# Variants of an antibody Fv against an anti-sigma factor antagonist from *Kitasatospora*

Target, an anti-sigma factor antagonist from *Kitasatospora*: MIVCTGELDVHTAPHLDRQLGWALAIRPAPAILLVDLQEVSFMDSTGLNSLLTARREADRHGVLLALAHPGPQVTRLLELTGTAALFPLSPRPPRPQHPD

Starting antibody Fv, each chain numbered sequentially from its first residue: VH: EVKLEESGGGLVQPGGSMKLSCAASGFKYLNPSYDWVRQSPEKGLEWVAEITNFDNGYAIHYAESVKGRFTVSRDDSKSSVYLQMNSLRAEDTGIYYCSGSGLKYWGQGTLVTVSA VL: QVVLTQSPGIMSASPGEKVTITCSASSSVNLMYWFQQKPGTSPKLWIYSTSKLASGVPARFRGSGSGTSYSLTISRMEAEDAATYYCQQVYGFLVTFGGGTKLEIK

Structure prediction before any mutation:
């Protein structure tokens, strides 16, 4: 599982890419690679591109890349770009404990 | 072992249509994503389209040069992938490869010639 | 879209020579891939994720680079390495290939 925090953009994408690369190099390969987005407040097209690239890499290894707990901004980006169906949610999003 | 076999290529006139098929076998999991890639002496290797699997929502993406003219599809019960090509142009001439699992596995290709 | 420019277009090397093939991207990309193709055959994935060798690729091959500048290196040329090499990248949904480098044995 990869846990992301803060912003996923041009400044943070290289680190995310390295983490995804190391996770996908693990042998034996896991059935699912989970990317936890609960603490991600913002993602732009560069951050999204890291996930899209990782999906193709995961396919190369027979690994399913799934997202956990995308926040409202990340969810909106996935919907607006038409990419939401590419990323299954696993596990199911938690219920909010407190309003913002 | 993984095998991909393309078929359906041949000679076609500009403006014509042609459908390519790709028969897949040997995948340990029967649900990879597929790409179509073409090759010509003038342009080298050129990606054409991707069709993803069930877990990725069967999403489809096209190169701009073919968008609106080509349609990719798959039939998992037959382990087959198809490329419907319409409004063909001379620039679509080339060897068309079926590729699986993120461009890891490639077929031998089928030649498409678009010429008057 | 990202344009990949390979250099040189054609080169020759003697057995044992070090070979370097470059791939320049028109804008920054995350990862680079390399394919080997011999006449009459389909491309084969050779190097993936910039620096990782595909199964069965000899250890004399190395991939490196970042941003807009990537390379494939053969530490000591062997006759079997004569082939055309293509770089490839993915940005968003779009896949692009370089124009190829034909590597010949002297």
């Amino acid at each position: 599982m990869i846990v992301c925090t803060g912003e996923l953009d041009v400044h943070t994408a290289p680190h995310l890419d390295r983490q995804l690369g190391w996770a996908l190099a693990i042998r034996p390969a896991p059935a699912i690679l989970l990317v936890d987005l609960q603490e991600v407040s913002f993602m732009d097209s560069t951050g999204l591109n890291s996930l899209l690239t990782a999906r193709r890499e995961a396919d190369r290894h027979g690994v399913l890349l799934a997202l956990a707990h995308p926040g409202p901004q990340v969810t909106r980006l996935l919907e607006l770009t038409g990419t939401a169906a590419l990323f299954p949610l696993s596990p199911r999003p938690p219920r909010p404990q407190h309003p913002d | 072992e993984v095998k991909l076999e393309e078929s359906g290529g041949g000679l076609v006139q500009p403006g014509g249509s042609m459908k390519l098929s790709c028969a897949a076998s040997g995948f340990k999991y029967l649900n990879p994503s597929y790409d179509w890639v073409r090759q010509s002496p003038e342009k080298g290797l050129e990606w054409v389209a991707e069709i993803t699997n069930f877990d990725n929502g069967y999403a489809i993406h096209y190169a701009e040069s073919v968008k609106g003219r080509f349609t990719v599809s798959r039939d998992d019960s037959k382990s087959s992938v198809y490329l419907q090509m319409n409004s063909l142009r001379a620039e679509d001439t080339g060897i068309y490869y079926c590729s699986g699992s993120g461009l890891k596995y490639w077929g031998q290709g089928t030649l498409v010639t678009v010429s008057a | 879209q990202v344009v990949l420019t390979q250099s040189p277009g054609i080169m020759s090397a003697s057995p044992g020579e070090k070979v370097t093939i470059t791939c320049s991207a028109s804008s920054s990309v995350n990862l680079m891939y390399w394919f080997q193709q011999k006449p009459g055959t389909s491309p084969k994935l050779w190097i993936y994720s910039t620096s990782k060798l595909a199964s069965g690729v000899p250890a004399r091959f190395r991939g490196s680079g970042s941003g807009t500048s990537y390379s494939l290196t053969i530490s000591r040329m062997e006759a079997e390495d004569a082939a055309t090499y293509y770089c490839q990248q993915v940005y968003g949904f779009l896949v692009t290939f370089g124009g190829g480098t034909k590597l010949e044995i002297k």

Every structure and every binding effect described here was computed, not measured.

## CDR-H2 and CDR-L1, facing Arg55, Arg56 and Glu57

Heavy-chain E50Q/light-chain Y33W, and its consequence for complex formation with the target: a large predicted loss against the reference, which was still the starting antibody. Heavy-chain Glu50, in CDR-H2, had formed a salt bridge with the target's Arg55 and Arg56. Light-chain Tyr33, in CDR-L1, had hydrogen-bonded to the target's Glu57 and packed against it. For the variant, the model gave no trustworthy arrangement of the complex, so its new contacts are unknown. Glutamine is neutral, and losing the charge opposite two arginines probably hurt, but the pair doesn't show how much the tryptophan mattered. The reference stayed put.

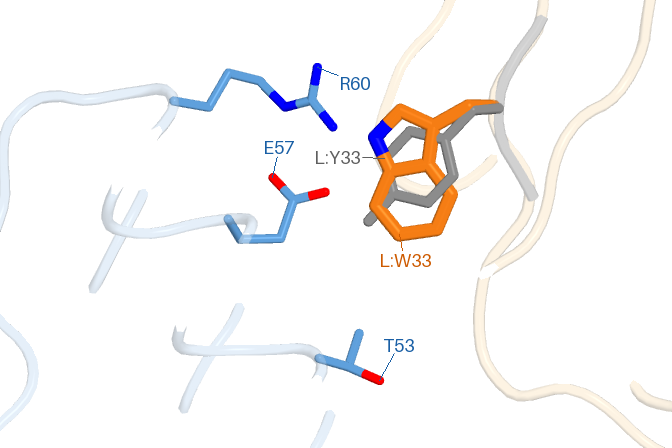
Close-up of light-chain Y33W, laid onto the earlier design's pose, near target residues Thr53, Glu57 and Arg60; the old side chain is gray, the new one orange and the target blue. The close-ups each come from a single predicted structure, whose polar contacts are dashed; the text goes by what most predictions agree on, which may be fewer bonds.

In simulations of the complex with the target, the heavy-chain T52I/G57E variant was predicted to bind far less favorably than the reference. Both residues sit in CDR-H2. Thr52 had only grazed the target's Arg55 and Leu86, and Gly57 had come close to Ala85 without real packing. Again no reliable pose came back. Glycine has no side chain, so a likely problem was the bulk of glutamate arriving next to Ala85. The isoleucine may have contributed too. The starting antibody remained the reference.

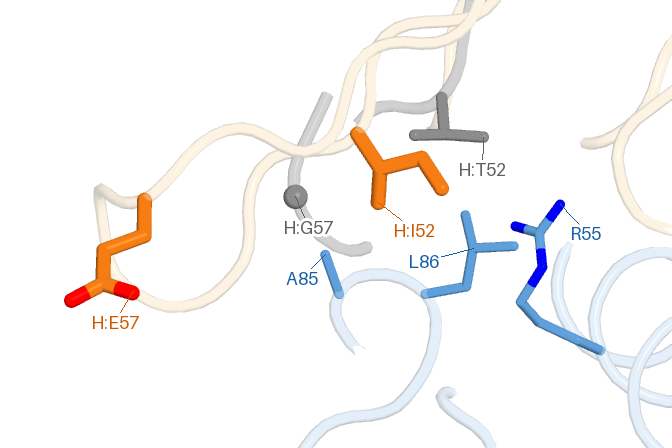
Close-up of heavy-chain T52I/G57E near target residues Arg55, Ala85 and Leu86.

## CDR-H1 and CDR-H3, beside Asp59 and Arg60

Honestly, the heavy-chain P32G/S101T mutant looked like a wash in the predictions. Residue 32, in CDR-H1, stayed at the edge of the target's Asp59 whether it was proline or glycine. In CDR-H3, Ser101 had lightly touched Asp59 and Arg60, and the threonine now packed on Arg60. Elsewhere, three contacts disappeared: heavy-chain Asn56 on Arg55, and both heavy-chain Lys104 and light-chain Tyr48 on Arg60. Threonine's extra methyl group probably bought its new contact, and the losses plausibly cancelled it. Without an advantage, the variant was not carried forward.

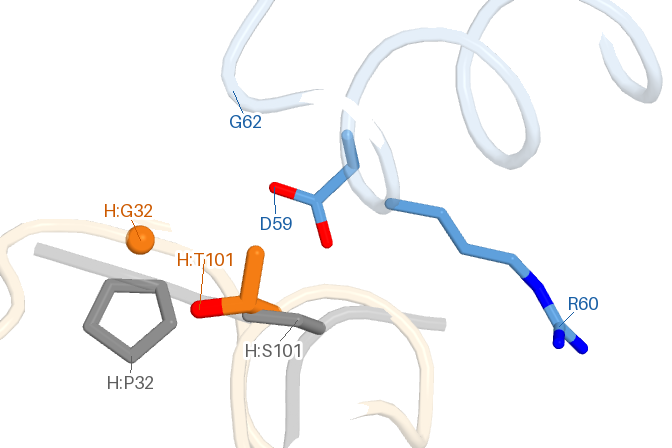
Close-up of heavy-chain P32G/S101T near target residues Asp59, Arg60 and Gly62.

## CDR-L1 and CDR-L3, from Asp17 to Arg56

The light-chain N30S/V90E variant bound the target worse, probably, by the model's reckoning. Asn30, in CDR-L1, had hydrogen-bonded to the target's Asp17 and packed against it. The serine gave that up for a hydrogen bond to Asn49. In CDR-L3, Val90 had packed on Arg56, and Glu90 kept that contact while adding a salt bridge. Light-chain Leu31 also gained packing on Thr53, but Tyr48 lost Arg60 and Phe93 lost Leu86. Serine is shorter than asparagine, which may be why Asp17 was lost. The new salt bridge evidently didn't make up the whole deficit, and the reference was unchanged.

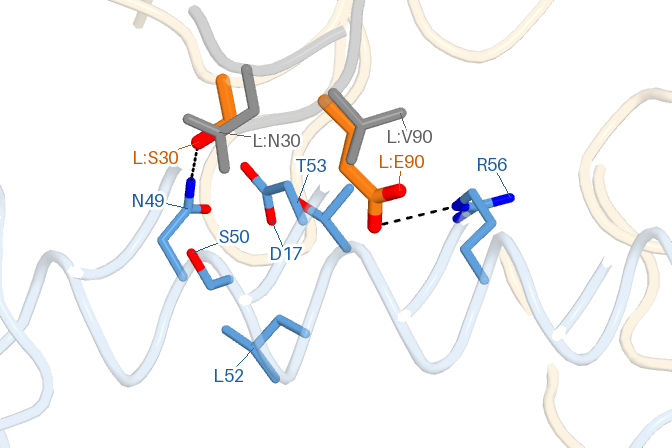
Close-up of light-chain N30S/V90E near target residues Asp17, Asn49, Ser50, Leu52, Thr53 and Arg56.

Next came the binder carrying heavy-chain S33M/light-chain N30S, which was predicted to underperform the reference by a wide margin. Heavy-chain Ser33, in CDR-H1, had made a backbone hydrogen bond to the target's Asp59. Light-chain Asn30 was the Asp17 contact we had just met. This time the model offered no dependable pose. N30S had appeared in the previous variant with a milder loss, so suspicion falls on the methionine, a much larger and less polar side chain than serine. That comparison is suggestive only, because the partner mutations differed. The reference held.

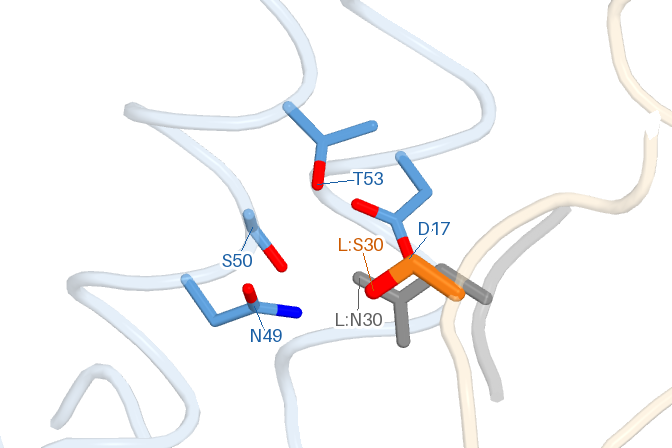
Close-up of light-chain N30S near target residues Asp17, Asn49, Ser50 and Thr53.

## CDR-H2 and CDR-L1, from Leu64 to Leu86

Heavy-chain N56V/G57D, and its consequence for complex formation with the target: another large loss, as computed. Asn56 had been a busy CDR-H2 residue. It packed on the target's Arg55 and Leu86, and its side chain hydrogen-bonded to the backbone of Leu86. Gly57 was the quiet neighbor of Ala85. No pose for the variant could be trusted. Valine cannot form a side-chain hydrogen bond, so that link was probably lost, though the aspartate beside it may share the blame. The starting antibody was kept.

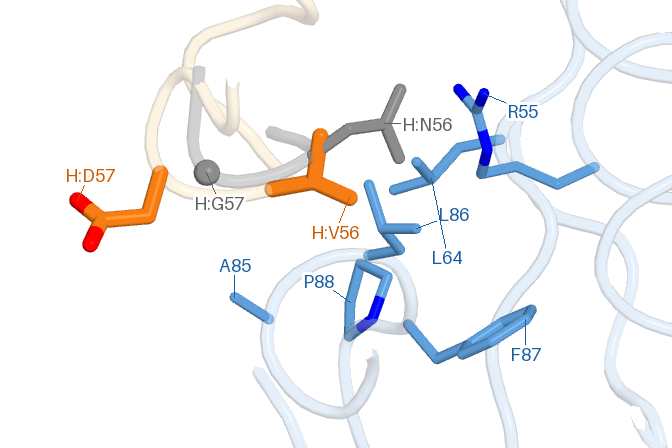
Close-up of heavy-chain N56V/G57D near target residues Arg55, Leu64, Ala85, Leu86, Phe87 and Pro88.

In simulations, the heavy-chain E50Q/light-chain L31Y variant was expected to bind the target far less favorably than the reference. Here was E50Q again, with a different partner. Light-chain Leu31, in CDR-L1, had only brushed the target's Thr53 and Glu57, and tyrosine put a larger aromatic ring there. The complex could not be modelled with confidence. The shared feature of the two E50Q variants was the missing negative charge opposite Arg55 and Arg56, which is a reasonable suspect. Still, E50Q was never tried alone, and the reference did not move.

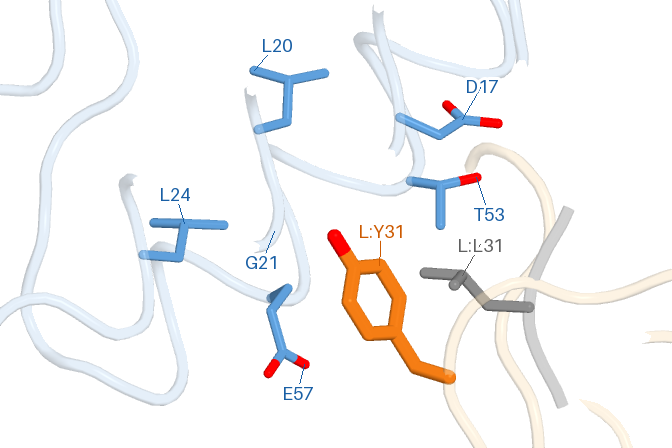
Close-up of light-chain L31Y near target residues Asp17, Leu20, Gly21, Leu24, Thr53 and Glu57.

Honestly, the heavy-chain D55V/light-chain Y33N mutant looked like a big step backward in the modelling. Heavy-chain Asp55, in CDR-H2, had packed on the target's Leu64. Light-chain Tyr33 had held Glu57 by a hydrogen bond and by packing. Once more, there was no pose to rely on. Both replacements tried for Tyr33, tryptophan and now asparagine, lacked its hydroxyl group, and that may matter beside Glu57. The contacts offer no clear reason for valine to fail against a leucine. The reference stayed as it was.

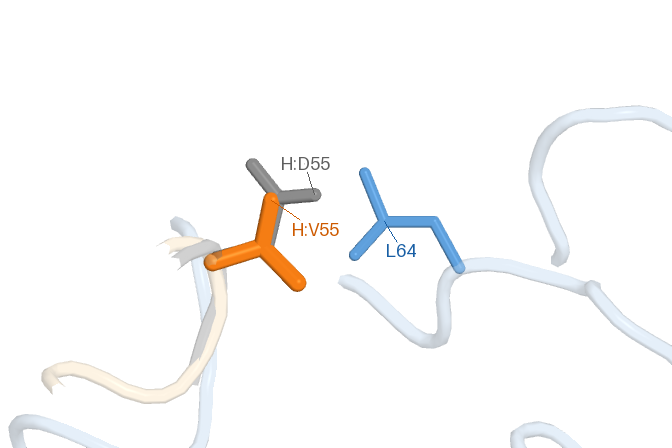
Close-up of heavy-chain D55V near target residue Leu64.

## CDR-H2, CDR-H3 and CDR-L3, between Ala85 and Asn49

The heavy-chain G57Y/light-chain G92R variant bound the target much worse, probably, according to the predictions. Gly57 was once more the residue near Ala85. Light-chain Gly92, in CDR-L3, had made a backbone hydrogen bond to the target's Asn49. The variant gave no believable pose, so we can't say whether that bond survived. Glutamate, aspartate and tyrosine had now all been tried at heavy-chain 57, each in a failing pair. What they share is a side chain where glycine has none, so lack of room is a fair guess. Nothing was carried forward.

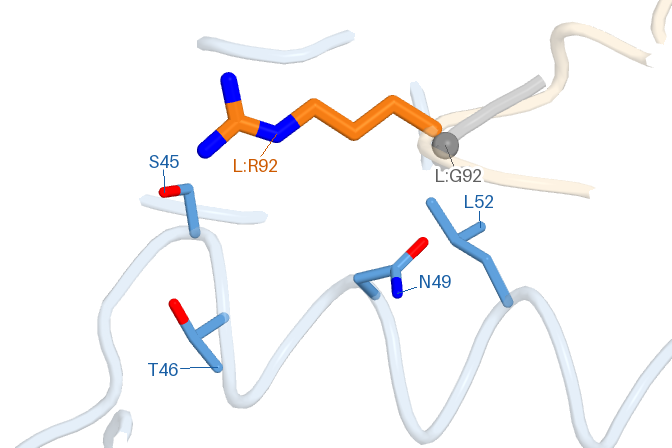
Close-up of light-chain G92R, laid onto the earlier design's pose, near target residues Ser45, Thr46, Asn49 and Leu52.

Then there was the binder carrying heavy-chain T52V/L103A, which was predicted to fall far short of the reference. Thr52 had skimmed Arg55 and Leu86. Leu103, in CDR-H3, had lightly touched Arg56. Such faint contacts don't account for so large a drop, and the model supplied no sound pose to examine. Valine, like the isoleucine tried earlier, lacks threonine's hydroxyl, which might be relevant. The alanine at 103 cannot be ruled out either. The starting antibody was still the one to beat.

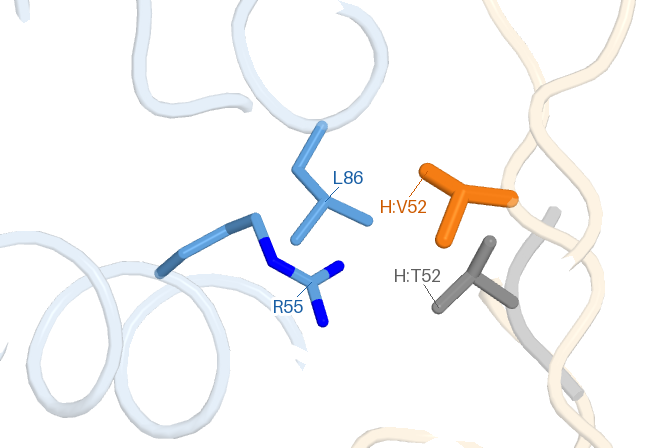
Close-up of heavy-chain T52V near target residues Arg55 and Leu86.

Heavy-chain E50I/light-chain G92N, and its consequence for complex formation with the target: a large loss, as predicted. Glu50 had its salt bridge to Arg55 and Arg56, and light-chain Gly92 its backbone hydrogen bond to Asn49. The new arrangement was too uncertain to read. Isoleucine, like glutamine, has no charge to offer the arginines, and this probably counted. The asparagine's share is unresolved. The reference was retained.

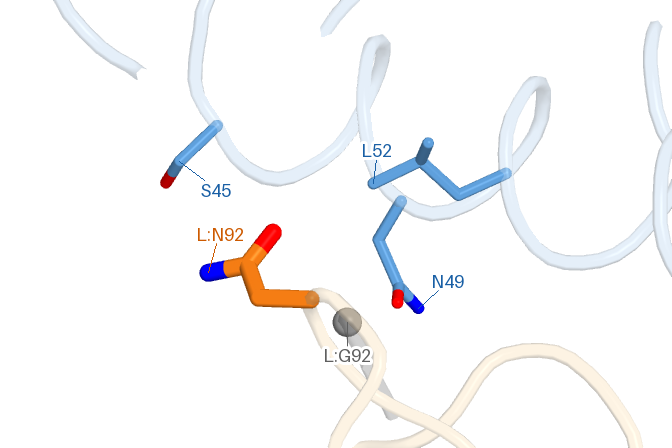
Close-up of light-chain G92N near target residues Ser45, Asn49 and Leu52.

## CDR-H3 and CDR-L3, across the helical face

In simulations of the complex with the target, the heavy-chain G102A/light-chain G92L variant was predicted to bind more favorably than the reference, by a plain margin. In CDR-H3, Gly102 had made a backbone hydrogen bond to Asp59. Ala102 made one to Arg60 instead, and packed on Arg56 and Arg60. In CDR-L3, Leu92 kept glycine's backbone bond to Asn49 and added packing on Asn49 and Leu52. Heavy-chain Ser33 gained hydrogen bonds to Arg55 and Asp59, and Asn56 gained one to Arg55. Both glycines had acquired nonpolar side chains, which probably filled space at the interface, though their separate shares are unknown. This variant became the reference.

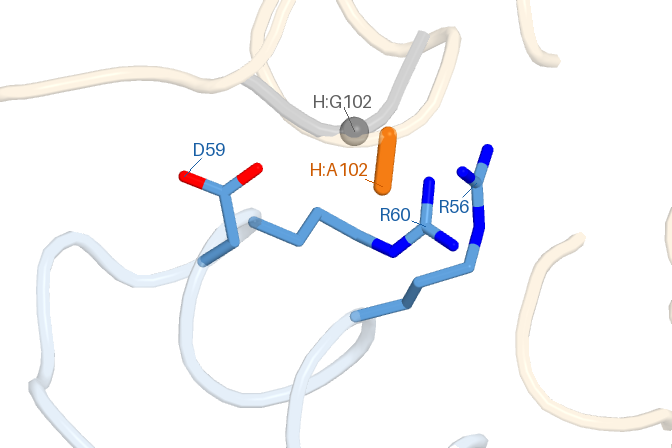
Close-up of heavy-chain G102A near target residues Arg56, Asp59 and Arg60.

Honestly, adding heavy-chain S101A/light-chain Y91V to that new reference looked like a wash in the predictions. Ala101 touched Asp59 and Arg60 as lightly as the serine had. In CDR-L3, Tyr91 had packed on Asn49, while the smaller valine just reached it. Heavy-chain Ala102 gained a backbone hydrogen bond to Asp59, but Ser33 lost its hydrogen bond to that residue and light-chain Asn30 lost one to Ser50. These modest exchanges plausibly balanced out. The reference kept its Ser101 and Tyr91.

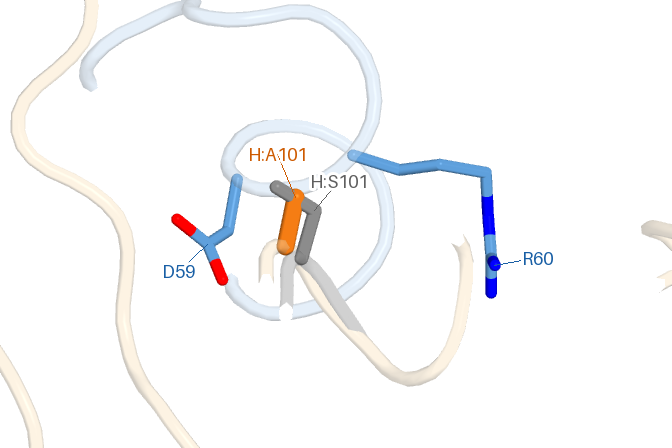
Close-up of heavy-chain S101A near target residues Asp59 and Arg60.

The light-chain V90E/F93L variant bound the target better, probably, and the predicted gain was a plain one. Both positions are in CDR-L3. Glu90 kept valine's packing on Arg56 and added a salt bridge. Leu93 held on to Leu52 and Leu86 but gave up phenylalanine's contact with Thr83. On the heavy chain, Tyr29 now packed on Gly62 and Glu50 on Arg56, while Ser33 and Asn56 lost their hydrogen bonds to Arg55, and Asn56 its packing there as well. Opposite charges at Glu90 and Arg56 offer a likely reason for the gain, though F93L came along with it. Both mutations were carried forward in a new reference.

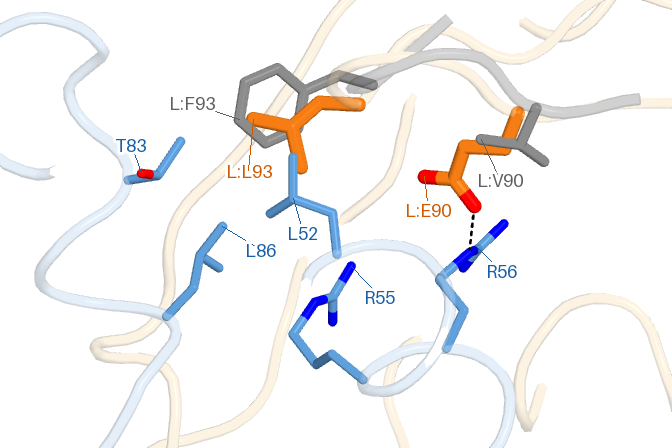
Close-up of light-chain V90E/F93L near target residues Leu52, Arg55, Arg56, Thr83 and Leu86.

Next was the binder carrying heavy-chain S101D/A102L, which was predicted to underperform this latest reference. Asp101 still brushed Arg60 but no longer touched Asp59. Leu102 packed on Arg56, Asp59 and Arg60, and made a backbone hydrogen bond to Arg60. Asn56 regained its hydrogen bond and packing on Arg55, and Ala59 packed on Leu86. Against that, Tyr29 lost Gly62, and Ser33 lost both its backbone and side-chain hydrogen bonds to Asp59. A second negative charge near Asp59 may have been unwelcome, though the larger leucine could also have disturbed the loop. The reference stood.

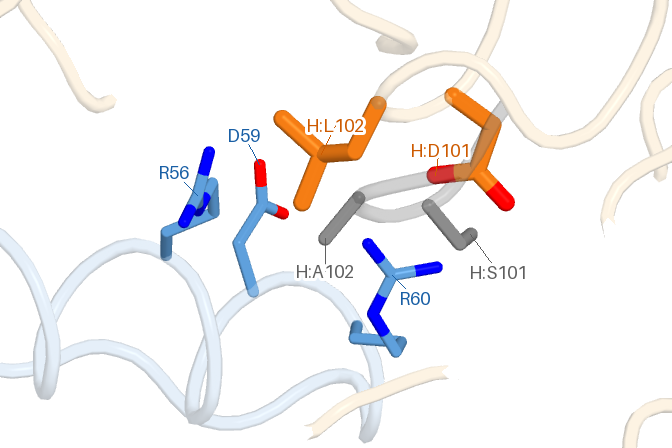
Close-up of heavy-chain S101D/A102L near target residues Arg56, Asp59 and Arg60.

## The resulting interface

The best design therefore carried heavy-chain G102A and light-chain V90E/G92L/F93L, and it was predicted to bind far better than the starting antibody.

Final antibody Fv: VH: EVKLEESGGGLVQPGGSMKLSCAASGFKYLNPSYDWVRQSPEKGLEWVAEITNFDNGYAIHYAESVKGRFTVSRDDSKSSVYLQMNSLRAEDTGIYYCSGSALKYWGQGTLVTVSA VL: QVVLTQSPGIMSASPGEKVTITCSASSSVNLMYWFQQKPGTSPKLWIYSTSKLASGVPARFRGSGSGTSYSLTISRMEAEDAATYYCQQEYLLLVTFGGGTKLEIK

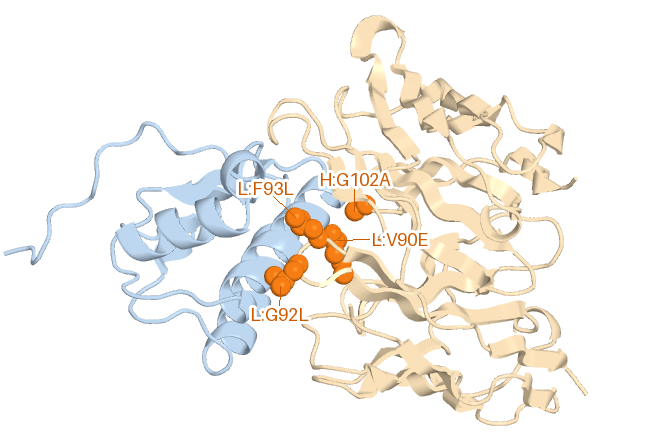
The whole final complex, with the target in pale blue, the binder in pale orange and the side chains that differ from the start as orange spheres.

## What this target wants from a binder

The predictions favored negative charge opposite the target's Arg55 and Arg56. Heavy-chain Glu50 was the clearest case: every variant that neutralized it fell far behind, though always with a partner mutation. Heavy-chain Asp35, never varied, also bridged Arg56 in the model. Light-chain Glu90 added another such bridge. It appeared in one losing pair and one winning pair, so its support is good but not clean.

Around Asp59, the predictions favored the small, polar Ser33 on the heavy chain, a small residue at 101 without added negative charge, and alanine at 102. Heavy-chain Gly57 is best left without a side chain, and Asn56 is best kept for its hydrogen bond to the backbone of Leu86. Thr52 is also safer unchanged, for reasons the contacts don't reveal.

On the light chain, Tyr33 suited Glu57, and Asn30 seemed preferable to serine near Asp17. Leucines at 92 and 93 suited the patch around Asn49, Leu52 and Leu86, whereas arginine or asparagine at 92 appeared only in failing pairs. Since nearly all of these mutations came in twos, testing them singly would be the natural next step.